The target was an inhibitor I9 domain-containing protein from leotiomyceta, possibly represented by a single domain. Its binding site combined a surface of strands with neighbouring loops.

Target sequence: MPLYNVTLKKDSPPEELEKAKQQATEKGGTIKHEYSLIKGFTVEYPEDSVLSLEANEHVHVEQDGEVRTQA

The binder was an antibody Fv, starting from: VH: QVQLQESGPGLVKPSETLSLTCTVSGGSMSSINLVYTWIRQSPGKGLEWIGHITAIEEDYYNPSLKSRLTISIDTSKTQFSLKLSSVTAADTAIYYCVRYNARVDEAIWGQGTMVTVSS VL: DIQMTQSPSSLSASVGDRVTITCQASQDIKKYLNWYQQKPGKAPKLLIYDASSLQTGVPSRFSGSGSGTDFTFTISSLQPEDIATYFCQHIGYNSSAFGGGTKVEIK

Structure prediction before any mutation:
Amino acid sequence: MPLYNVTLKKDSPPEELEKAKQQATEKGGTIKHEYSLIKGFTVEYPEDSVLSLEANEHVHVEQDGEVRTQA
Amino acid sequence: QVQLQESGPGLVKPSETLSLTCTVSGGSMSSINLVYTWIRQSPGKGLEWIGHITAIEEDYYNPSLKSRLTISIDTSKTQFSLKLSSVTAADTAIYYCVRYNARVDEAIWGQGTMVTVSS
Amino acid sequence: DIQMTQSPSSLSASVGDRVTITCQASQDIKKYLNWYQQKPGKAPKLLIYDASSLQTGVPSRFSGSGSGTDFTFTISSLQPEDIATYFCQHIGYNSSAFGGGTKVEIK
């Protein structure tokens, strides 16, 4: 099941990160890790649910994995 | 293995701009979980956080330095940089670059580079 | 601005002694505190993250505790190779601050 890294955009209100976590869990995601150094978390989804987070103007979403390479 | 190496002039004249580059080898800089940090240590003083930046250019600066400070990242060159303008003797220090991985709570430090501000 | 007050600034102890170092944050930083060891001429080495979590490969004689504003670092049985300066660091998404350091020597 894919992992996604979600981080709050620089100018977004802090409460939007908590909303993103709530939305992720409501859509079937499991929070795997919450970050201290950046405003973000890692969530695991069933594959067919992942699109529910990508249209958010407050967060960045990046697919994570054991061998993921970022461009 | 991921390694960080600071580079730049070891001697800078007062009022000029200190410019350092950190080259990251053995890994990508593109993950949003990675935080690229500058820290300095002056002789006889403790460690001082200068600022940090992410691959998406989200940057934060020490308020005491912010008016003189720019941190930049170039993921295609696997580098991030520091520019500190209008330097004085108080900016003499060992400068470290550090990569923190927020997902796994890992910190990788460069070896440090001594910068002296002197006429 | 979060400020870290670390004490003592130096200490001397015998091999085998328990060593305790403290850091106090000027405001609540939850568990977001690291402990580092620095030997002369070297970069700091991360020993403990999130106040109490031991970094991979770090001997179990090192430990950390606390949350909020008061944090403690302990070496349960001081070894000769533990001669170093130790620092606490608060890290957050928009700021970081270090304690002033504690120089540990063997008597």
């Amino acid at each position: 099941m894919p992992l996604y890294n979600v981080t709050l955009k620089k100018d977004s209100p802090p409460e939007e990160l908590e909303k993103a976590k709530q939305q992720a869990t409501e859509k079937g995601g499991t929070i795997k890790h919450e970050y201290s150094l950046i405003k973000g978390f890692t969530v695991e989804y069933p594959e067919d649910s992942v699109l529910s987070l990508e249209a958010n103007e407050h967060v960045h979403v990046e697919q994570d994995g054991e061998v993921r390479t970022q461009a | 293995q991921v390694q960080l190496q600071e580079s730049g002039p070891g001697l800078v004249k007062p009022s000029e701009t200190l410019s350092l580059t950190c080259t990251v080898s053995g890994g990508s800089m593109s993950s949003i979980n990675l935080v690229y940090t500058w820290i300095r240590q002056s002789p006889g003083k403790g460690l001082e956080w200068i600022g940090h930046i992410t691959a998406i250019e989200e940057d934060y600066y020490n308020p005491s330095l912010k008016s003189r400070l720019t941190i930049s990242i170039d993921t295609s060159k696997t580098q991030f940089s520091l520019k500190l303008s209008s330097v004085t003797a108080a900016d003499t220090a060992i400068y470290y670059c550090v990569r923190y991985n927020a997902r796994v709570d890992e910190a990788i430090w460069g070896q440090g580079t001594m910068v002296t501000v002197s006429s | 601005d979060i400020q870290m007050t670390q004490s003592p600034s130096s200490l001397s102890a015998s091999v085998g002694d328990r060593v305790t170092i403290t850091c106090q944050a000027s405001q609540d930083i939850k568990k977001y505190l690291n402990w580092y060891q620095q030997k002369p001429g070297k970069a700091p080495k991360l020993l403990i993250y999130d106040a109490s979590s031991l970094q991979t490969g770090v001997p179990s004689r090192f430990s950390g505790s606390g949350s909020g504003t008061d944090f403690t670092f302990t070496i349960s049985s001081l070894q000769p190779e533990d001669i170093a300066t130790y620092f606490c660091q608060h890290i957050g998404y928009n700021s970081s601050a270090f304690g002033g350091g504690t120089k540990v020597e063997i008597k």

All structures and binding effects were computed rather than measured. Binder residues carry H: (heavy chain) or L: (light chain), target residues have no prefix, and numbering is sequential along each chain. Each variant was compared with the template, the best design up to that point.

The first variant was H:N33V + H:Y100H + L:N94S. H:Asn33 in CDR-H1 had rested against Tyr35 and H:Tyr100 in CDR-H3 against Leu37, while L:Asn94 in CDR-L3 had no lasting contact. In the prediction, this variant looked like a better binder than the starting design, and it became the template. H:Val33 reached Asn5 as well as Tyr35, H:His100 stayed on Leu37, and L:Ser94 remained free. A nonpolar valine may have suited the tyrosine ring better than an amide, although no replacement was tested alone.

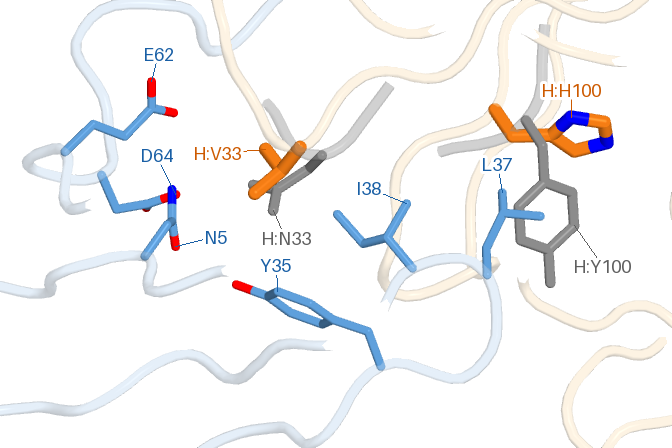
H:N33V and H:Y100H near Asn5, Tyr35 and Leu37, with old side chains gray, new ones orange and target residues blue. Throughout, dashed lines are the polar contacts of just the one model drawn; the text counts only contacts that most of the models share.

H:A102L + H:R103Q altered CDR-H3, where H:Ala102 had packed against Tyr35 and Ile38, and H:Arg103 had lain along His33 and Tyr35 and formed a salt bridge with Asp64. The predicted consequence was weakened binding, so the template stood. H:Leu102 added contacts with Leu37 and His33, while H:Gln103 left Tyr35 and hydrogen-bonded to Thr42 and Asp64. Extra bulk at H:102 or the departure from Tyr35 could have been responsible.

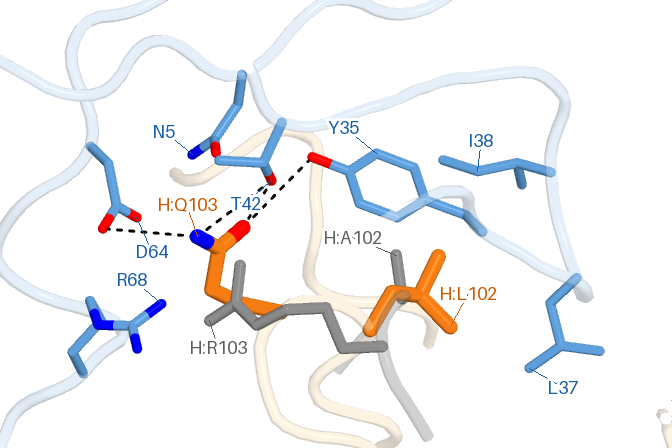
H:A102L and H:R103Q with Tyr35, Leu37, Thr42 and Asp64.

H:Y60W + H:R103F replaced the same arginine and a CDR-H2 tyrosine that had grazed Lys10. The binder bearing this pair was predicted to perform like the template, which was retained. H:Trp60 packed against Lys10, and H:Phe103 against His33, Tyr35 and Arg68. The added aromatic packing may have offset the lost salt bridge.

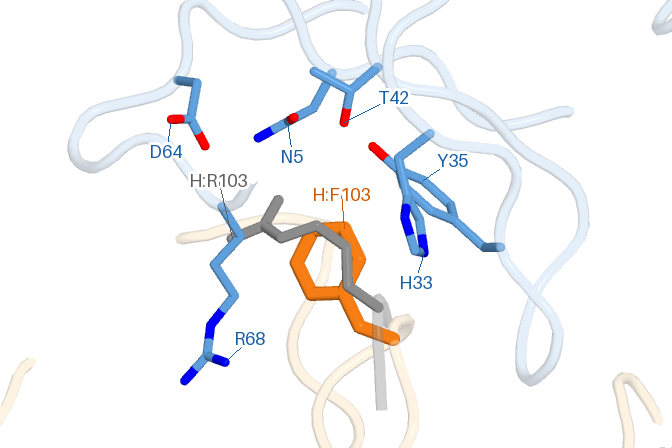
H:R103F with His33, Tyr35, Asp64 and Arg68.

In H:S31A + H:I32V + H:R103V, the arginine was replaced along with two CDR-H1 residues. H:Ser31 had hydrogen-bonded to Glu62 and touched Val67, and H:Ile32 had covered Asn5, Thr7, His60 and Glu62. The modelled complex seemed just as tightly bound, and the template was unchanged. H:Ala31 made only faint contact, H:Val32 kept Thr7 and a backbone hydrogen bond to Glu62, and H:Val103 remained on Tyr35. The backbone bond may have mattered more than the trimmed side chains.

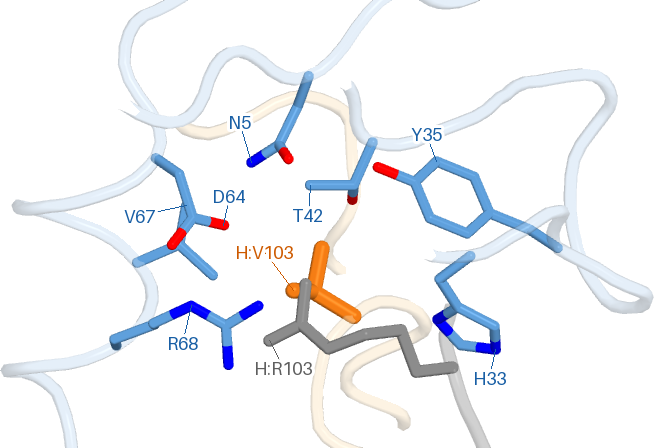
H:R103V with His33, Tyr35 and Asp64.

Next came H:E58D + L:G92Y. H:Glu58 in CDR-H2 had packed against Lys10 and hydrogen-bonded to its backbone, and L:Gly92 in CDR-L3 had skimmed Ser36 and Leu37. With these in place, the binder outperformed the template in the prediction and succeeded it. The pose shifted, bringing H:Val35 onto Ile38, yet H:Asp58 only brushed Leu8 and L:Tyr92 only brushed Ser36. These slight contacts did not explain the gain.

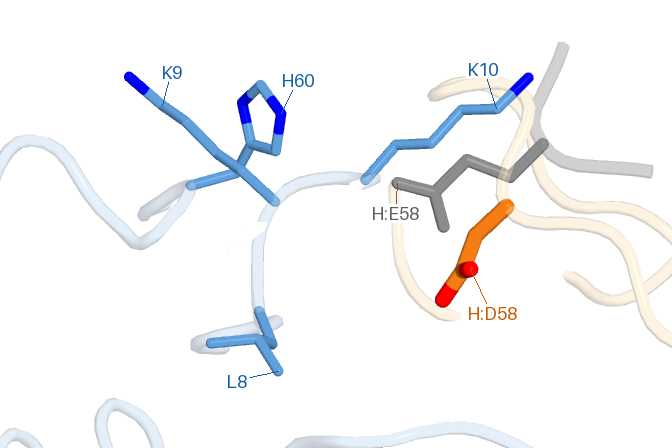
H:E58D with Leu8, Lys9, Lys10 and His60.

H:E57D + L:Y32G + L:I91F involved both chains. H:Glu57 had scarcely reached Lys10, L:Tyr32 in CDR-L1 had leaned on Ser36, and L:Ile91 in CDR-L3 had packed against Leu37 with a backbone hydrogen bond to Ser36. The variant looked like neither a better nor a worse binder in the model and was set aside. H:Asp57 and L:Gly32 made no stable contact, and L:Phe91 kept only Leu37, suggesting that the Ser36 contacts contributed little.

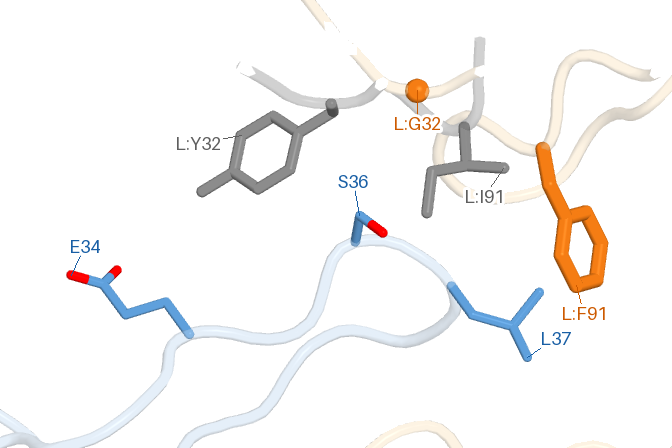
L:I91F and L:Y32G with Glu34, Ser36 and Leu37.

H:G26M + L:I91V exchanged that isoleucine again, together with a CDR-H1 glycine that had grazed Thr69 and Gln70. The computed consequence was preserved binding, and the template stayed. H:Met26 found no steady partner, while L:Val91 still touched Leu37. That contact apparently accepted nonpolar side chains of quite different sizes.

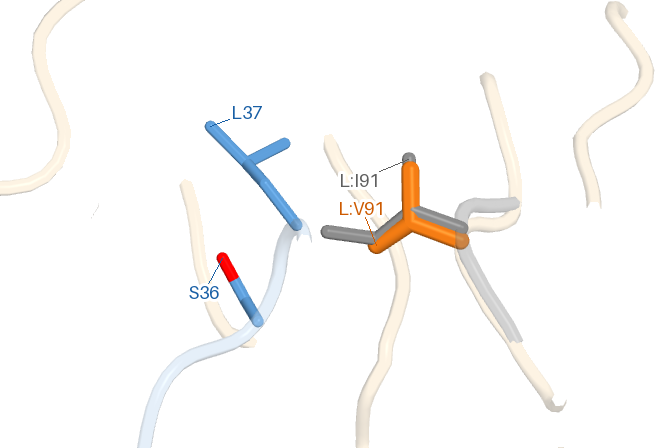
L:I91V with Ser36 and Leu37, the old binder superimposed on the new pose.

H:D105Q + L:Y93V replaced a CDR-H3 aspartate with no regular contact and a CDR-L3 tyrosine that, in this template, only brushed Ser36. The resulting binder was expected to perform like the template and was not adopted. H:Gln105 remained free, and L:Val93 hydrogen-bonded to Ser36 through its backbone. Neither original side chain had much contact to lose.

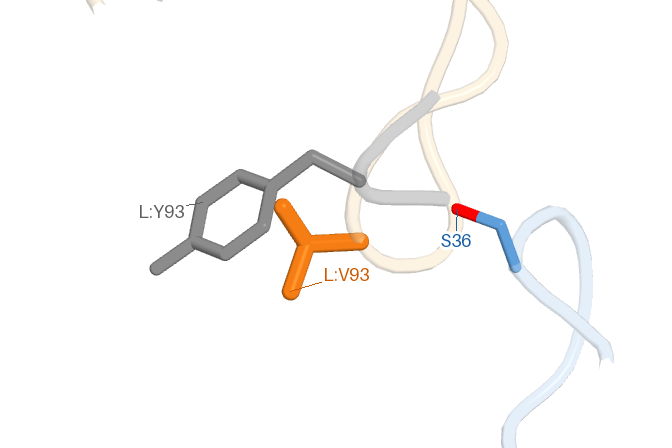
L:Y93V beside Ser36.

H:A102V + H:R103L returned to the alanine on Tyr35 and Ile38, and to the arginine, which now touched Thr42 besides His33, Tyr35 and Asp64. The complex seemed just as tightly bound in the prediction, leaving the template in place. H:Val102 kept the alanine's partners and added a backbone hydrogen bond to His33, while H:Leu103 packed against Asn5, Tyr35 and Arg68. Nonpolar contact with Tyr35 again appeared adequate without the salt bridge.

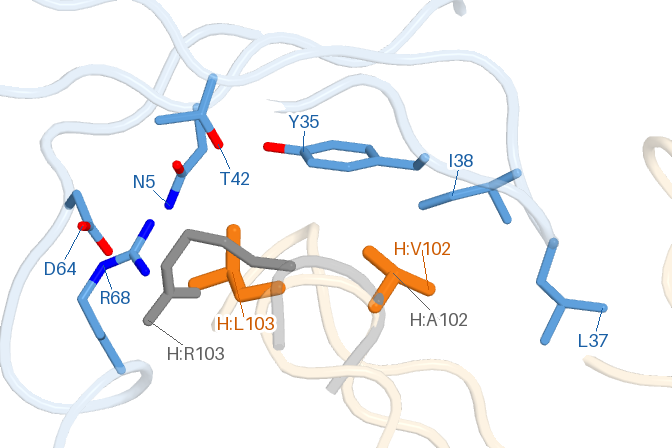
H:A102V and H:R103L with Asn5, Tyr35, Ile38 and Arg68.

In H:G27I + H:Y60W, the CDR-H1 glycine had lacked stable contacts, and the tyrosine had lightly touched Ile38 and Lys39. With both replacements in place, the binder matched the template computationally and was not carried forward. The pose shifted and H:Trp60 packed against Lys10 and Ile38, while H:Ile27 stayed unengaged. As before, the larger ring added contact without evident benefit.

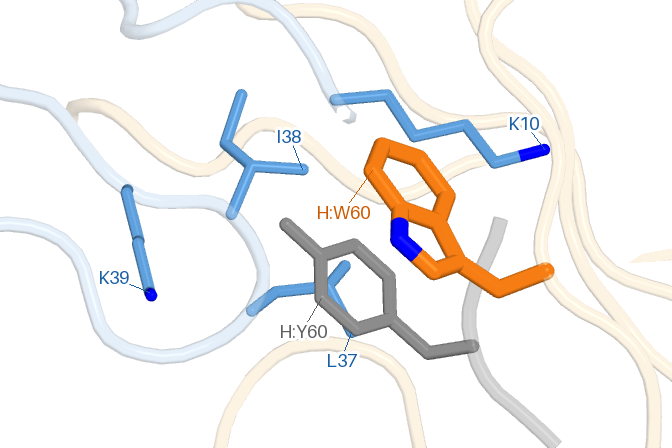
H:Y60W with Lys10, Ile38 and Lys39.

H:G26Y + H:D58N changed the glycine near Thr69 and Gln70 and the aspartate at the edge of Leu8. This variant looked neither stronger nor weaker in predicted binding, so the template remained. H:Tyr26 made no lasting contact, H:Asn58 hydrogen-bonded to the Leu8 backbone, and H:Val35 lost Ile38. A negative charge at H:58 seemed dispensable in this pose.

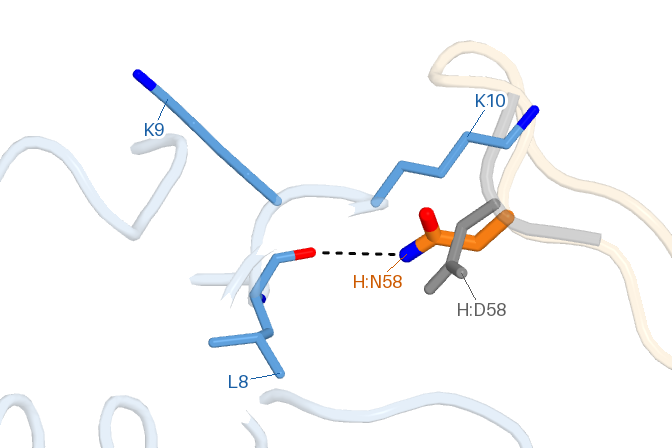
H:D58N with Leu8, Lys9 and Lys10.

H:I56G + H:R103K removed a CDR-H2 side chain that had packed against His60 and replaced the arginine spanning His33, Tyr35, Thr42 and Asp64. The predicted consequence was strengthened binding, and this variant became the template. H:Lys103 kept Tyr35, made a backbone hydrogen bond to His33, and formed salt bridges with both Asp64 and Glu66. H:Gly56 hardly touched His60, but H:Asp58 now packed against Lys9. Lysine may have fitted the acidic pair better, or the glycine may have let CDR-H2 settle closer; the two effects were not separated.

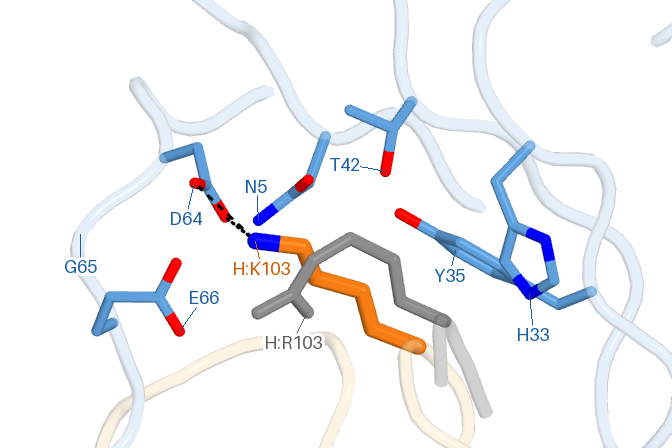
H:R103K with His33, Tyr35, Asp64 and Glu66.

L:Y32S + L:Y93F replaced two tyrosines. L:Tyr32 had rested on Ser36, while L:Tyr93 now packed against Lys39 and hydrogen-bonded to the backbones of Lys9 and Leu37. The binder bearing them performed like the template in the prediction and did not displace it. L:Ser32 barely reached Ser36, and L:Phe93 lost the Lys9 bond but kept Leu37 and Lys39 and added Ile38. The hydroxyl at L:93 thus appeared expendable.

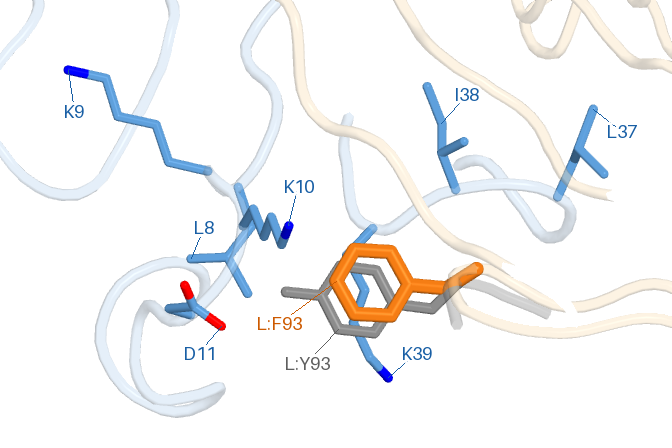
L:Y93F with Lys9, Leu37, Ile38 and Lys39.

In H:D58S + H:A102H, the aspartate had packed against Lys9 and Lys10 and hydrogen-bonded to His60 and the Lys10 backbone. The alanine had nestled among Tyr35, Leu37 and Ile38. The modelled complex seemed more loosely bound, and the template was kept. In a shifted pose, H:Ser58 retained only a hydrogen bond to the Leu8 backbone, H:His102 lost Leu37 and Ile38, and H:Lys103 left Tyr35. Histidine may have been too bulky for this nonpolar patch, though the loss of the aspartate's contacts could equally have been responsible.

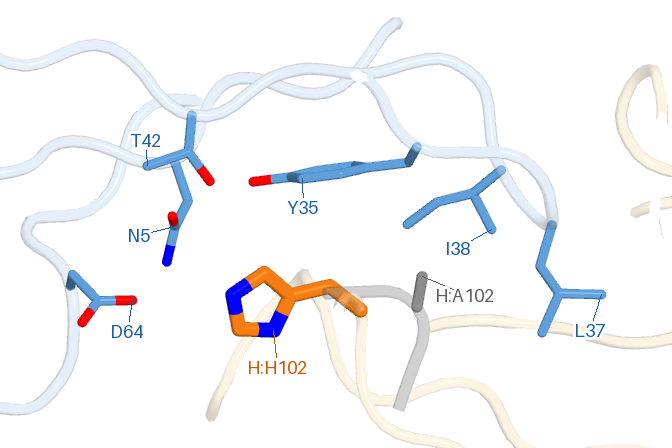
H:A102H with Tyr35, Leu37 and Ile38.

H:G26D + L:Y93E placed acids at the glycine grazing Thr69 and at the tyrosine contacting Lys9, Leu37 and Lys39. With these in place, the binder was predicted to match the template, which again stood. H:Asp26 only skimmed Arg68, while L:Glu93 traded the tyrosine's contacts for a salt bridge with Lys39, apparently an even exchange.

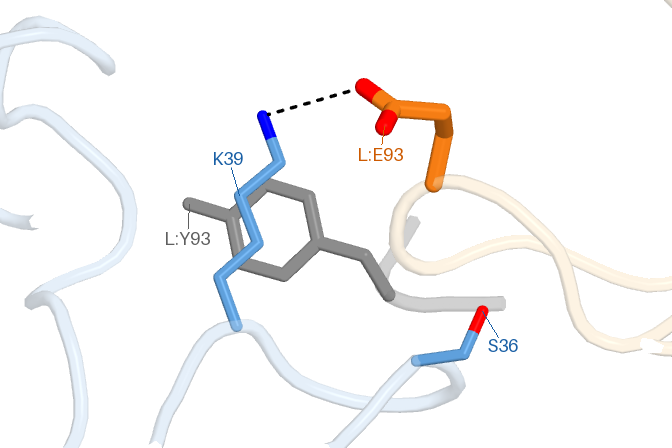
L:Y93E with Ser36 and Lys39, the old binder superimposed on the new pose.

The best design carried H:N33V + H:I56G + H:E58D + H:Y100H + H:R103K + L:G92Y + L:N94S. It was predicted to bind far better than the starting design, with moderate confidence in the modelled interface.

Final sequence: VH: QVQLQESGPGLVKPSETLSLTCTVSGGSMSSIVLVYTWIRQSPGKGLEWIGHITAGEDDYYNPSLKSRLTISIDTSKTQFSLKLSSVTAADTAIYYCVRHNAKVDEAIWGQGTMVTVSS VL: DIQMTQSPSSLSASVGDRVTITCQASQDIKKYLNWYQQKPGKAPKLLIYDASSLQTGVPSRFSGSGSGTDFTFTISSLQPEDIATYFCQHIYYSSSAFGGGTKVEIK

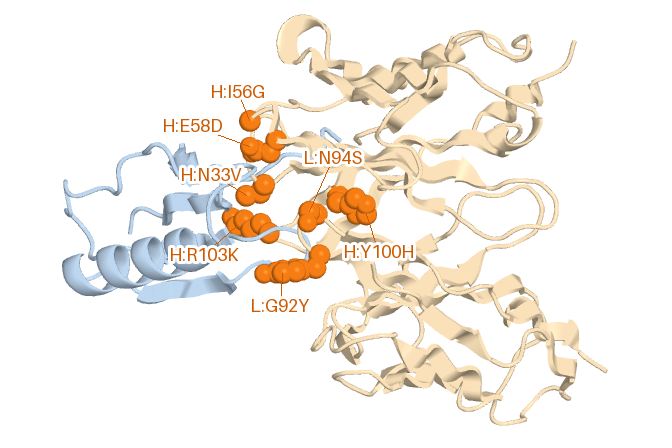
The final complex, with the target pale blue, the binder pale orange and side chains differing from the start as orange spheres.

Overall, the predictions favored covering Tyr35, Leu37 and Ile38 with compact nonpolar residues at H:33, H:35 and H:102, supported on Leu37 by H:His100 and a nonpolar L:91. Around this patch, they favored a branched H:32 on the strands with its backbone bonded to Glu62, acidic H:58 and H:59 beside Lys9 and Lys10, and an aromatic L:92 near Ser36 and Lys39. At H:103, the best design placed lysine between Asp64 and Glu66, alongside glycine at H:56, although nonpolar residues that kept Tyr35 were tolerated. H:26, L:32 and L:93 were permissive. The combinations to avoid paired a large residue at H:102 with glutamine at H:103 or serine at H:58, and both drew H:103 away from Tyr35. Because replacements were always made in groups, these preferences remained inferences.